The target is a stress-response A/B barrel domain-containing protein from the Bacteroidota/Chlorobiota group.

Target sequence, possibly a single domain: MLKHIVMFKLKEDYQGKDKSSLAKEIKEALEKLPSLIPQIKHYEVGINQLDDPRAYDIVLVSAFENKDELEIYRNHSAHKKTLEFILERALDAKVVDYFI

Starting nanobody, numbered sequentially along the chain: EVQLQASGGGLVQAGGSLRLSCAASGRTSSIFATAWFRQAPGKEREFVTAIIRIGGDTSYTDSVKGRFTISRDNAKNTVYLEMNSLKPEDTAVYYCATSTVEIGSGPDRESEYDYWGQGTQVTVSS

Modelled complex:
């Protein structure tokens, strides 16, 4: 099982929407993917709730059977559309991938 | 849907400098990362450097660290490669490439990049 964890830091605003609205939009977009991409074994999206100055704004915690299944997910058209949506709203992304 | 135009190559003496440009057009909002690869005559194409569009994280192959700098101008959708202290070993055709997905297998793998520009020749004379 491969865990794929990504944190995003979001713009303060984008097209008139504030950071809180951006986080909600991204969460909703990501949460559609499990129904479209059967390789997803676990998929949790969390929005940061505490005011730590080190905090990012949103996290994806996901799991896949192996590296090949993660690659199928990454190249899936629904994921690519969602990634582009995120990239328009994000300032930074960090990732940790590990086996369990 | 992403088109890349690499430019800025030329002939330079050893110790000299060049600045390469990779201008992106088309669906540039889909770009996750941009990389430079190079291919010397009779050799396989090799990774030089990459930059992640959001956040600006970079990676460099060891032989260019401290001499080459990759940067991005978001307003122009253009990535630059500043090459200093050039050596004859840097002679190659330089290619820029972009990915539209996260680079999970590493920035140095050609299979991570979906779109490729035509190369620009860099020649470093001794």
């Amino acid at each position: 099982m491969l865990k794929h964890i990504v944190m995003f830091k979001l713009k303060e605003d984008y097209q008139g929407k504030d950071k809180s609205s951006l986080a909600k939009e991204i969460k909703e977009a990501l949460e559609k993917l499990p129904s479209l991409i059967p390789q997803i074994k676990h998929y949790e999206v969390g929005i940061n709730q505490l005011d730590d100055p080190r905090a990012y704004d949103i996290v994806l915690v996901s799991a896949f059977e192996n590296k090949d299944e993660l690659e199928i997910y990454r190249n899936h058209s629904a994921h690519k559309k969602t990634l582009e949506f995120i990239l328009e709203r994000a300032l930074d992304a960090k990732v940790v991938d590990y086996f369990i | 849907e992403v088109q890349l135009q690499a430019s800025g190559g030329g002939l330079v003496q050893a110790g000299g400098s060049l600045r390469l440009s990779c201008a992106a057009s088309g669906r540039t909002s889909s770009i996750f990362a941009t990389a430079w690869f190079r291919q010397a005559p009779g050799k396989e194409r090799e990774f030089v450097t990459a930059i992640i569009r959001i956040g600006g994280d970079t990676s460099y192959t060891d032989s260019v660290k401290g001499r080459f700098t990759i940067s991005r101008d978001n307003a122009k959708n253009t990535v630059y490669l500043e090459m200093n202290s050039l050596k004859p070993e840097d002679t190659a055709v330089y290619y820029c490439a972009t990915s539209t997905v996260e680079i999970g297998s590493g920035p140095d793998r050609e299979s991570e990049y979906d779109y490729w520009g035509q190369g620009t020749q860099v020649t470093v004379s001794s």

All structures and binding effects here are model predictions, and experiments might show something different.

## Candidate 1: I54M/D57Q

Substituting I54M/D57Q in CDR2 was predicted to weaken binding greatly. The binder's Ile54 had rested against target Leu87, Ala90, Asp92 and Ala93, while its Asp57 formed a salt bridge with target Lys94 despite lying near the like-charged Asp92. The variant could not be placed reliably. Flexible methionine may have fitted less snugly, and glutamine gave up the salt bridge, but either could be responsible.

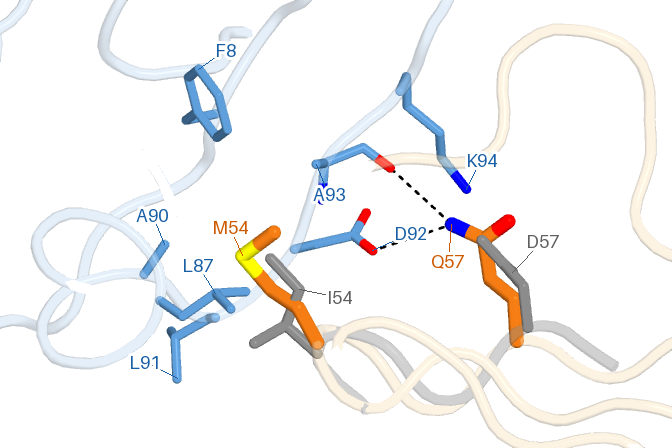
I54M/D57Q near target Leu87, Asp92 and Lys94, with old side chains gray, new ones orange and target residues blue. Only one of the repeated predictions is pictured each time, with dashes for its possible hydrogen bonds; the text goes by what most predictions agree on, which may be fewer bonds.

## Candidate 2: S30N/G55K

With S30N/G55K, predicted affinity was far lower than the starting design's, and no dependable pose emerged. In CDR1, Ser30 had only grazed target Glu84 and Leu87. In CDR2, Gly55 had made a backbone-to-backbone hydrogen bond with Leu91 on a target strand. Such a close approach may need glycine's small size and flexibility.

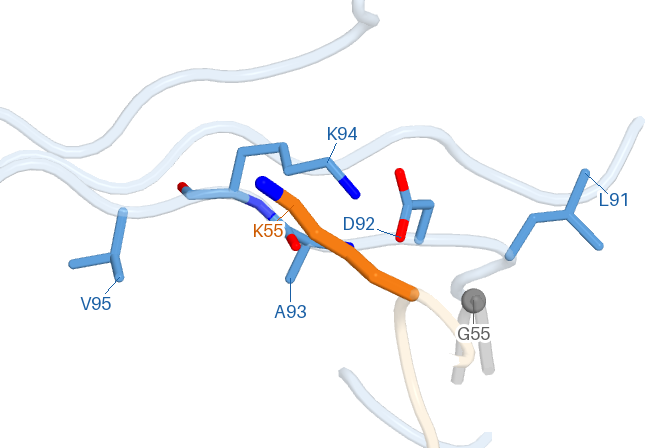
G55K laid onto the earlier pose, beside target Leu91 through Val95.

## Candidate 3: I31L/E112T

The I31L/E112T candidate was far inferior to the start by the score. Ile31 in CDR1 had merely brushed target Leu87, and Glu112 in CDR3 had no lasting partner on the target. Those contacts do not explain why the binding position became uncertain.

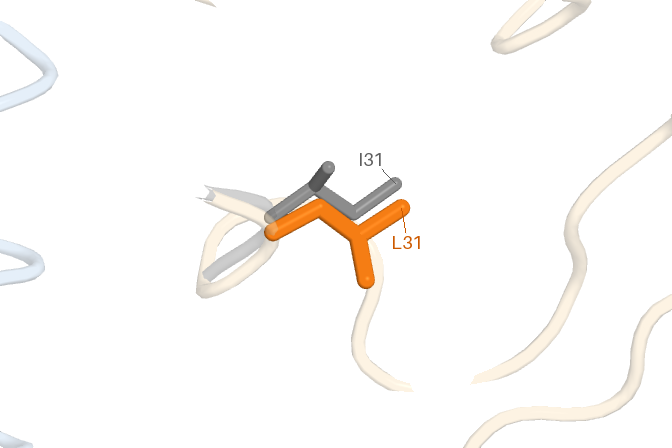
I31L, with no target residue close enough to be drawn.

## Candidate 4: S29K/V101Q

By the model, S29K/V101Q was much less likely to bind than the start. Ser29 in CDR1 had hydrogen-bonded to target Glu84, and Val101 in CDR3 had leaned on target Lys80. Lysine might seem a natural partner for glutamate, but no convincing complex formed. Both replacements were longer and may have crowded this target helix.

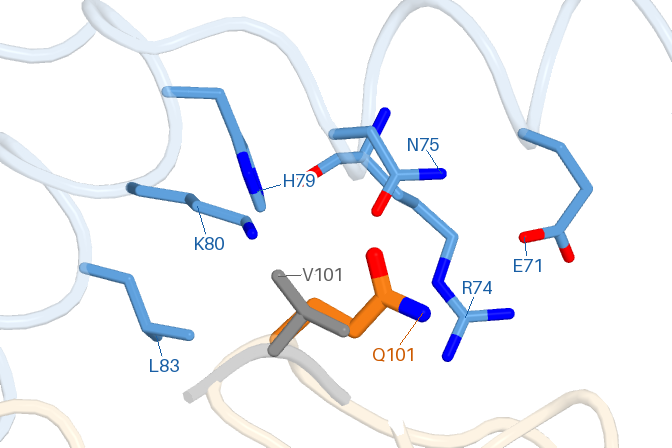
V101Q among target Arg74, Asn75, His79, Lys80 and Leu83.

## Candidate 5: D57N/S105Y

Predicted affinity fell far below the start with D57N/S105Y, which had no reliable pose. Asparagine kept the shape of the binder's Asp57 but not its charge, so the salt bridge to target Lys94 was no longer possible. Ser105 in CDR3 had made no consistent contact, though a bulky tyrosine there could also have interfered.

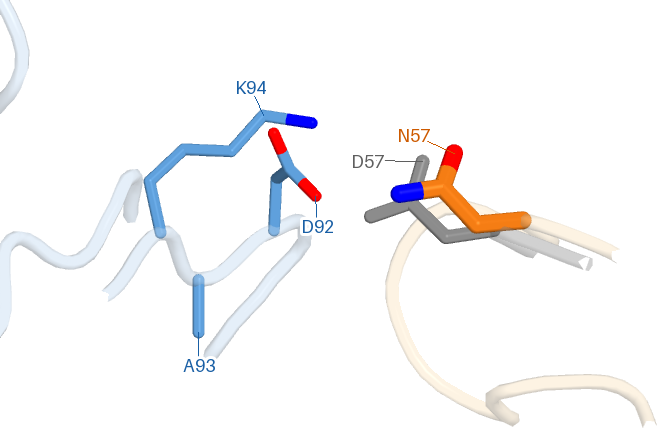
D57N beside target Asp92, Ala93 and Lys94.

## Candidate 6: S30N/G104D

S30N/G104D was predicted to weaken binding sharply, leaving the starting design still ahead. Ser30 had sat lightly against target Glu84 and Leu87, and CDR3's Gly104 against target Arg74. The model found no credible arrangement afterward. Losing glycine may have strained the loop, but S30N had now appeared in two poor candidates and was also suspect.

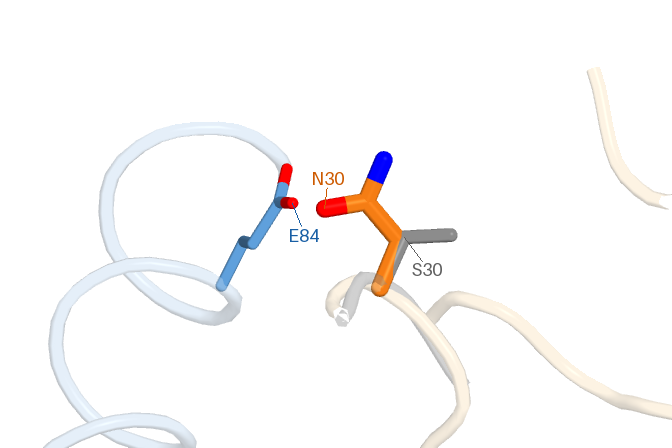
S30N laid onto the earlier pose, near target Glu84.

## Candidate 7: V101T

On its own, V101T was predicted to strengthen binding, and it became the best design so far. The binder's valine had rested on target Lys80. Threonine kept that contact, settled against target Arg74 and hydrogen-bonded to its backbone, while the neighboring binder residue Thr100 gained a hydrogen bond to Lys80. Threonine has nearly valine's shape with a hydroxyl replacing a methyl, which probably suited this polar patch without demanding more room.

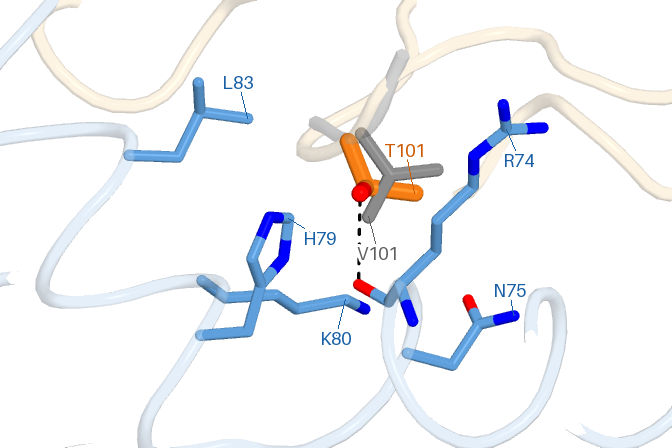
V101T with target Arg74, Asn75, His79, Lys80 and Leu83.

## Candidate 8: S30K/I54T

Adding S30K/I54T gave a candidate far inferior by the score to the V101T design. Ser30 had only skimmed target Glu84, whereas Ile54 had nestled against target Leu87, Asp92 and Ala93. The pose became uncertain. Smaller, polar threonine may have covered that largely nonpolar patch poorly, although the lysine's share is unknown.

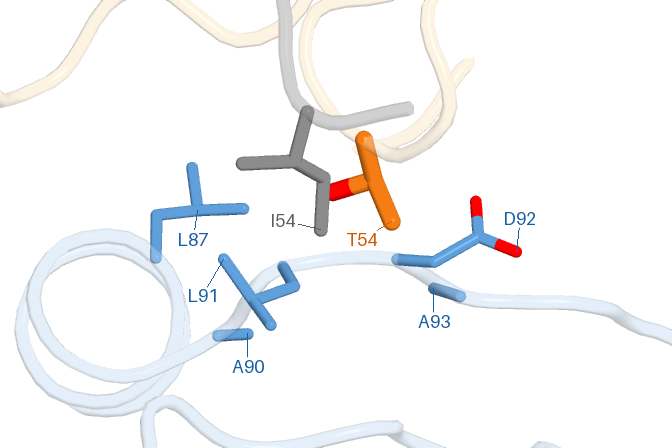
I54T laid onto the earlier pose, near target Leu87, Ala90, Asp92 and Ala93.

## Candidate 9: E102D/E112K

Predicted affinity was higher with E102D/E112K in CDR3, and both substitutions were carried forward alongside V101T. The binder's Glu102 had lain against target Arg74; the shorter aspartate stayed there and formed a salt bridge as well. In the V101T design, Glu112 had sat near the similarly negative target Glu71, and lysine turned that repulsion into a salt bridge.

Elsewhere, the hydrogen bonds from binder Thr100 and Thr101 disappeared, and Ser30 took over from Ser29 in packing against target Glu84. Better charge pairing seems to have outweighed the losses, though neither substitution was tested alone.

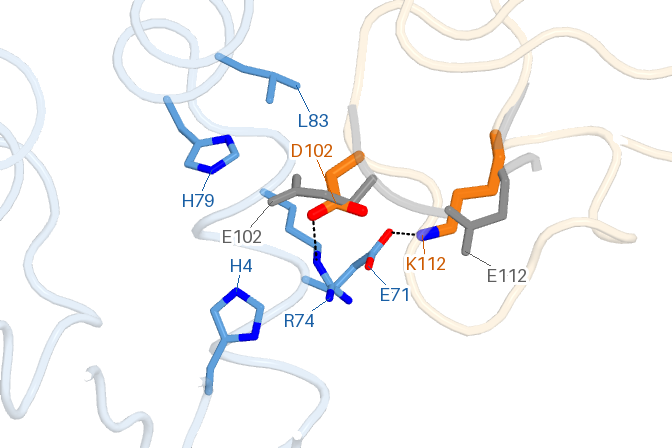
E102D/E112K with target Glu71, Arg74, His79 and Leu83.

## Candidate 10: F32H

F32H in CDR1 was less likely to bind, by the model, than the best design so far. Phe32 had lain across Leu83 and Leu87 on a target helix, and histidine touched the same residues. The difference was therefore probably in the quality of the contact, since a smaller, more polar ring is a poorer match for leucines.

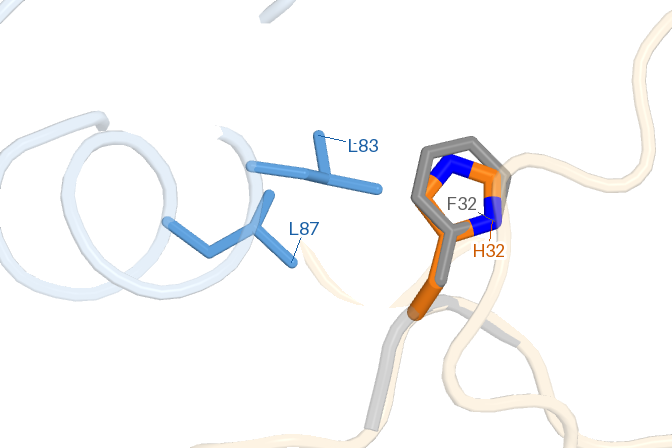
F32H against target Leu83 and Leu87.

## Candidate 11: T100W/G104Q

The CDR3 pair T100W/G104Q was predicted to weaken binding severely. Thr100 had been in only slight contact with target Leu83, as had Gly104 with target Arg74. Both replacements added considerable bulk, and the variant had no trustworthy pose. A light contact need not mean spare room, and these small residues may have helped shape the loop.

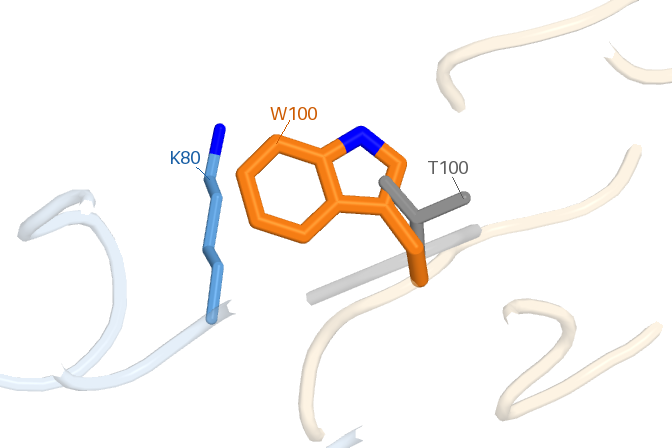
T100W laid onto the earlier pose, near target Lys80.

## Candidate 12: R27L

R27L lowered predicted affinity relative to the best design so far. Arg27 in CDR1 had formed a salt bridge with target Glu84, while leucine made no sustained contact with the target. As the only substitution, it gave good evidence that the arginine's charge and reach were useful here.

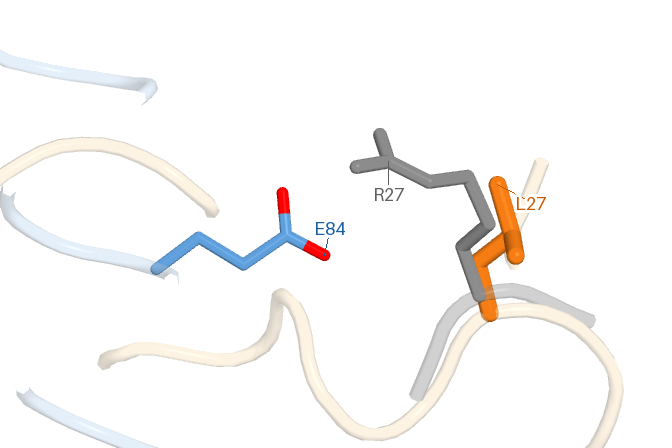
R27L near target Glu84.

## Candidate 13: F32M/I54K

By the score, F32M/I54K was greatly inferior, and the model could not settle on a pose. Phe32 had covered target Leu83 and Leu87, with Ile54 meeting target Leu87, Ala90 and Asp92. Trading a rigid ring for a flexible chain while adding a charge probably disrupted this hydrophobic cluster, even with Asp92 nearby as a possible partner for lysine.

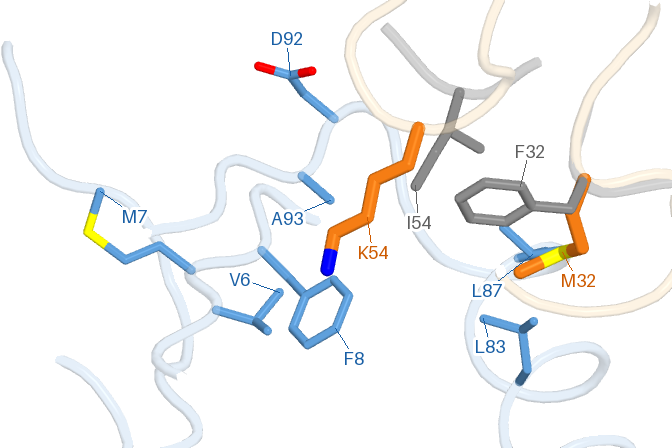
F32M/I54K laid onto the earlier pose, with target Phe8, Leu83, Leu87 and Asp92.

## Candidate 14: I31Y/S105Q

The model rated I31Y/S105Q much less likely to bind than the best design so far. Ile31 had been at the fringe of target Leu87, and Ser105 at the fringe of target Lys67 and Arg74. Both side chains grew, but such faint contacts offer no clear reason for the uncertain pose that followed.

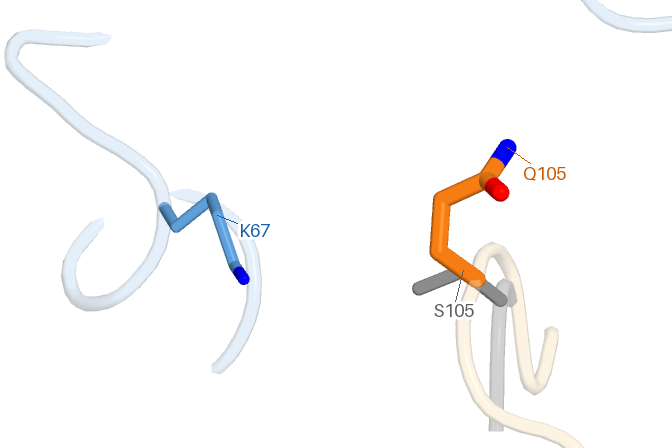
S105Q near target Lys67.

## Candidate 15: I54T/T101I

With I54T/T101I, predicted affinity dropped steeply and no reliable complex remained. Ile54 had fitted against target Leu87, Ala90 and Asp92, and Thr101 against target Lys80. The pair put a polar residue on the mostly nonpolar patch and a larger nonpolar one on the polar patch. Either mismatch could have mattered.

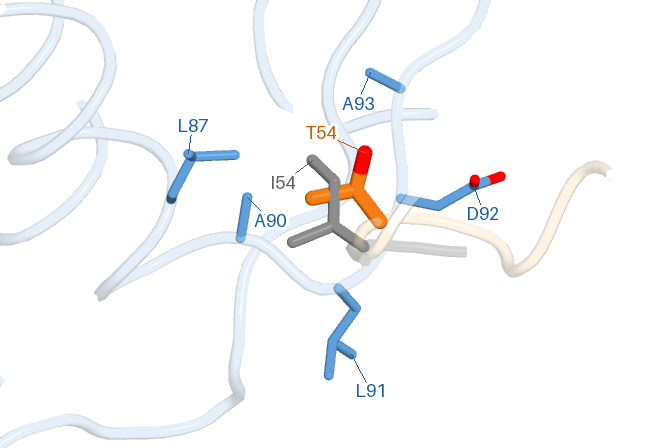
I54T laid onto the earlier pose, beside target Leu87 and Ala90 through Ala93.

## Candidate 16: S30A/S105D

S30A/S105D was superior by the score, and both substitutions joined the best design so far. Ser105 had hardly reached target Lys67 and Arg74, but aspartate formed a salt bridge with Lys67. Alanine at binder position 30 only brushed target Glu84 and Leu87, where serine had pressed against Glu84. The binder's Arg109 also came near Lys67, an unfavorable meeting of positive charges. The new salt bridge is the likeliest source of the gain, though it was not isolated.

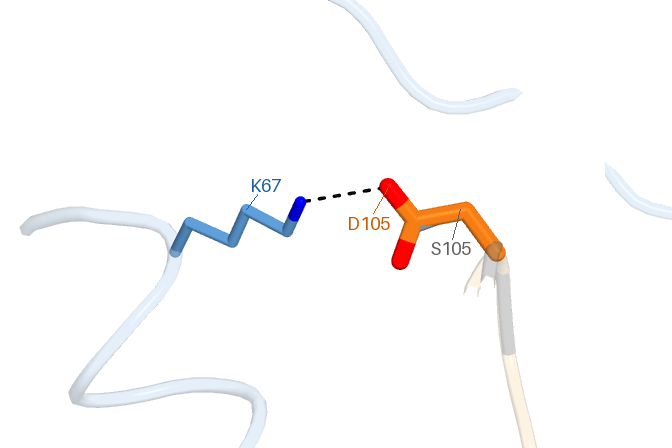
S105D beside target Lys67.

## Candidate 17: F32D/G104A

F32D/G104A was predicted to weaken binding by a large margin, with no dependable pose. Aspartate put a negative charge where Phe32 had covered target Leu83 and Leu87, probably a poor trade given the histidine result. Alanine may also have constrained CDR3, where Gly104 had grazed target Arg74.

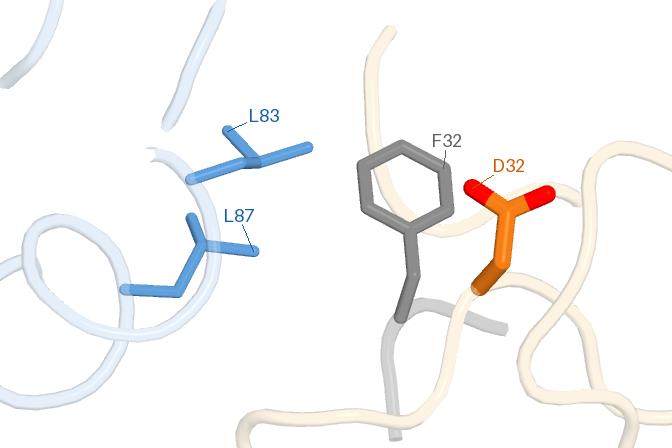
F32D near target Leu83 and Leu87.

## What the predictions favor

Candidate 16 was the best design overall. It carried S30A/V101T/E102D/S105D/E112K, and its predicted affinity was far higher than the start's, with a confidently modelled interface.

Final sequence: EVQLQASGGGLVQAGGSLRLSCAASGRTSAIFATAWFRQAPGKEREFVTAIIRIGGDTSYTDSVKGRFTISRDNAKNTVYLEMNSLKPEDTAVYYCATSTTDIGDGPDRESKYDYWGQGTQVTVSS

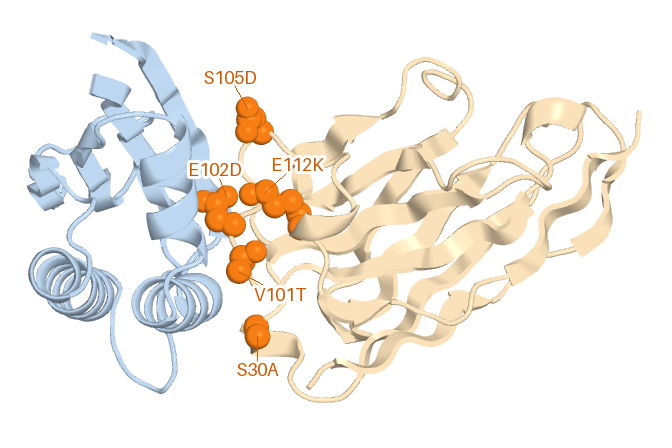
The final complex, with the target pale blue, the binder pale orange and side chains differing from the start as orange spheres.

The predictions favor hydrophobic cover around target Leu83, Leu87 and Ala90, supplied by the binder's Phe32 and Ile54. Beside them, binder Gly55 pairs its backbone with target Leu91. Compact, polar Thr101 suits the surface at target Lys80, and Ser29 offers a hydrogen bond to target Glu84.

Around those contacts, the model favors complementary charges: positive binder residues at 27 and 112 for target Glu84 and Glu71, and aspartates at 57, 102 and 105 for target Lys94, Arg74 and Lys67. The like-charge pairings of binder Asp57 with target Asp92 and binder Arg109 with target Lys67 remained unresolved.

The clearest things to avoid are a more polar residue at binder position 32 and the loss of Arg27. Replacing Ile31, Ile54, Gly55, Asp57 or Gly104, or enlarging positions 29, 30, 100 or 101, also accompanied large predicted losses, but always in paired substitutions, so individual blame is uncertain. Overall, the predictions favor keeping the hydrophobic contacts intact and tuning polarity and charge in CDR3.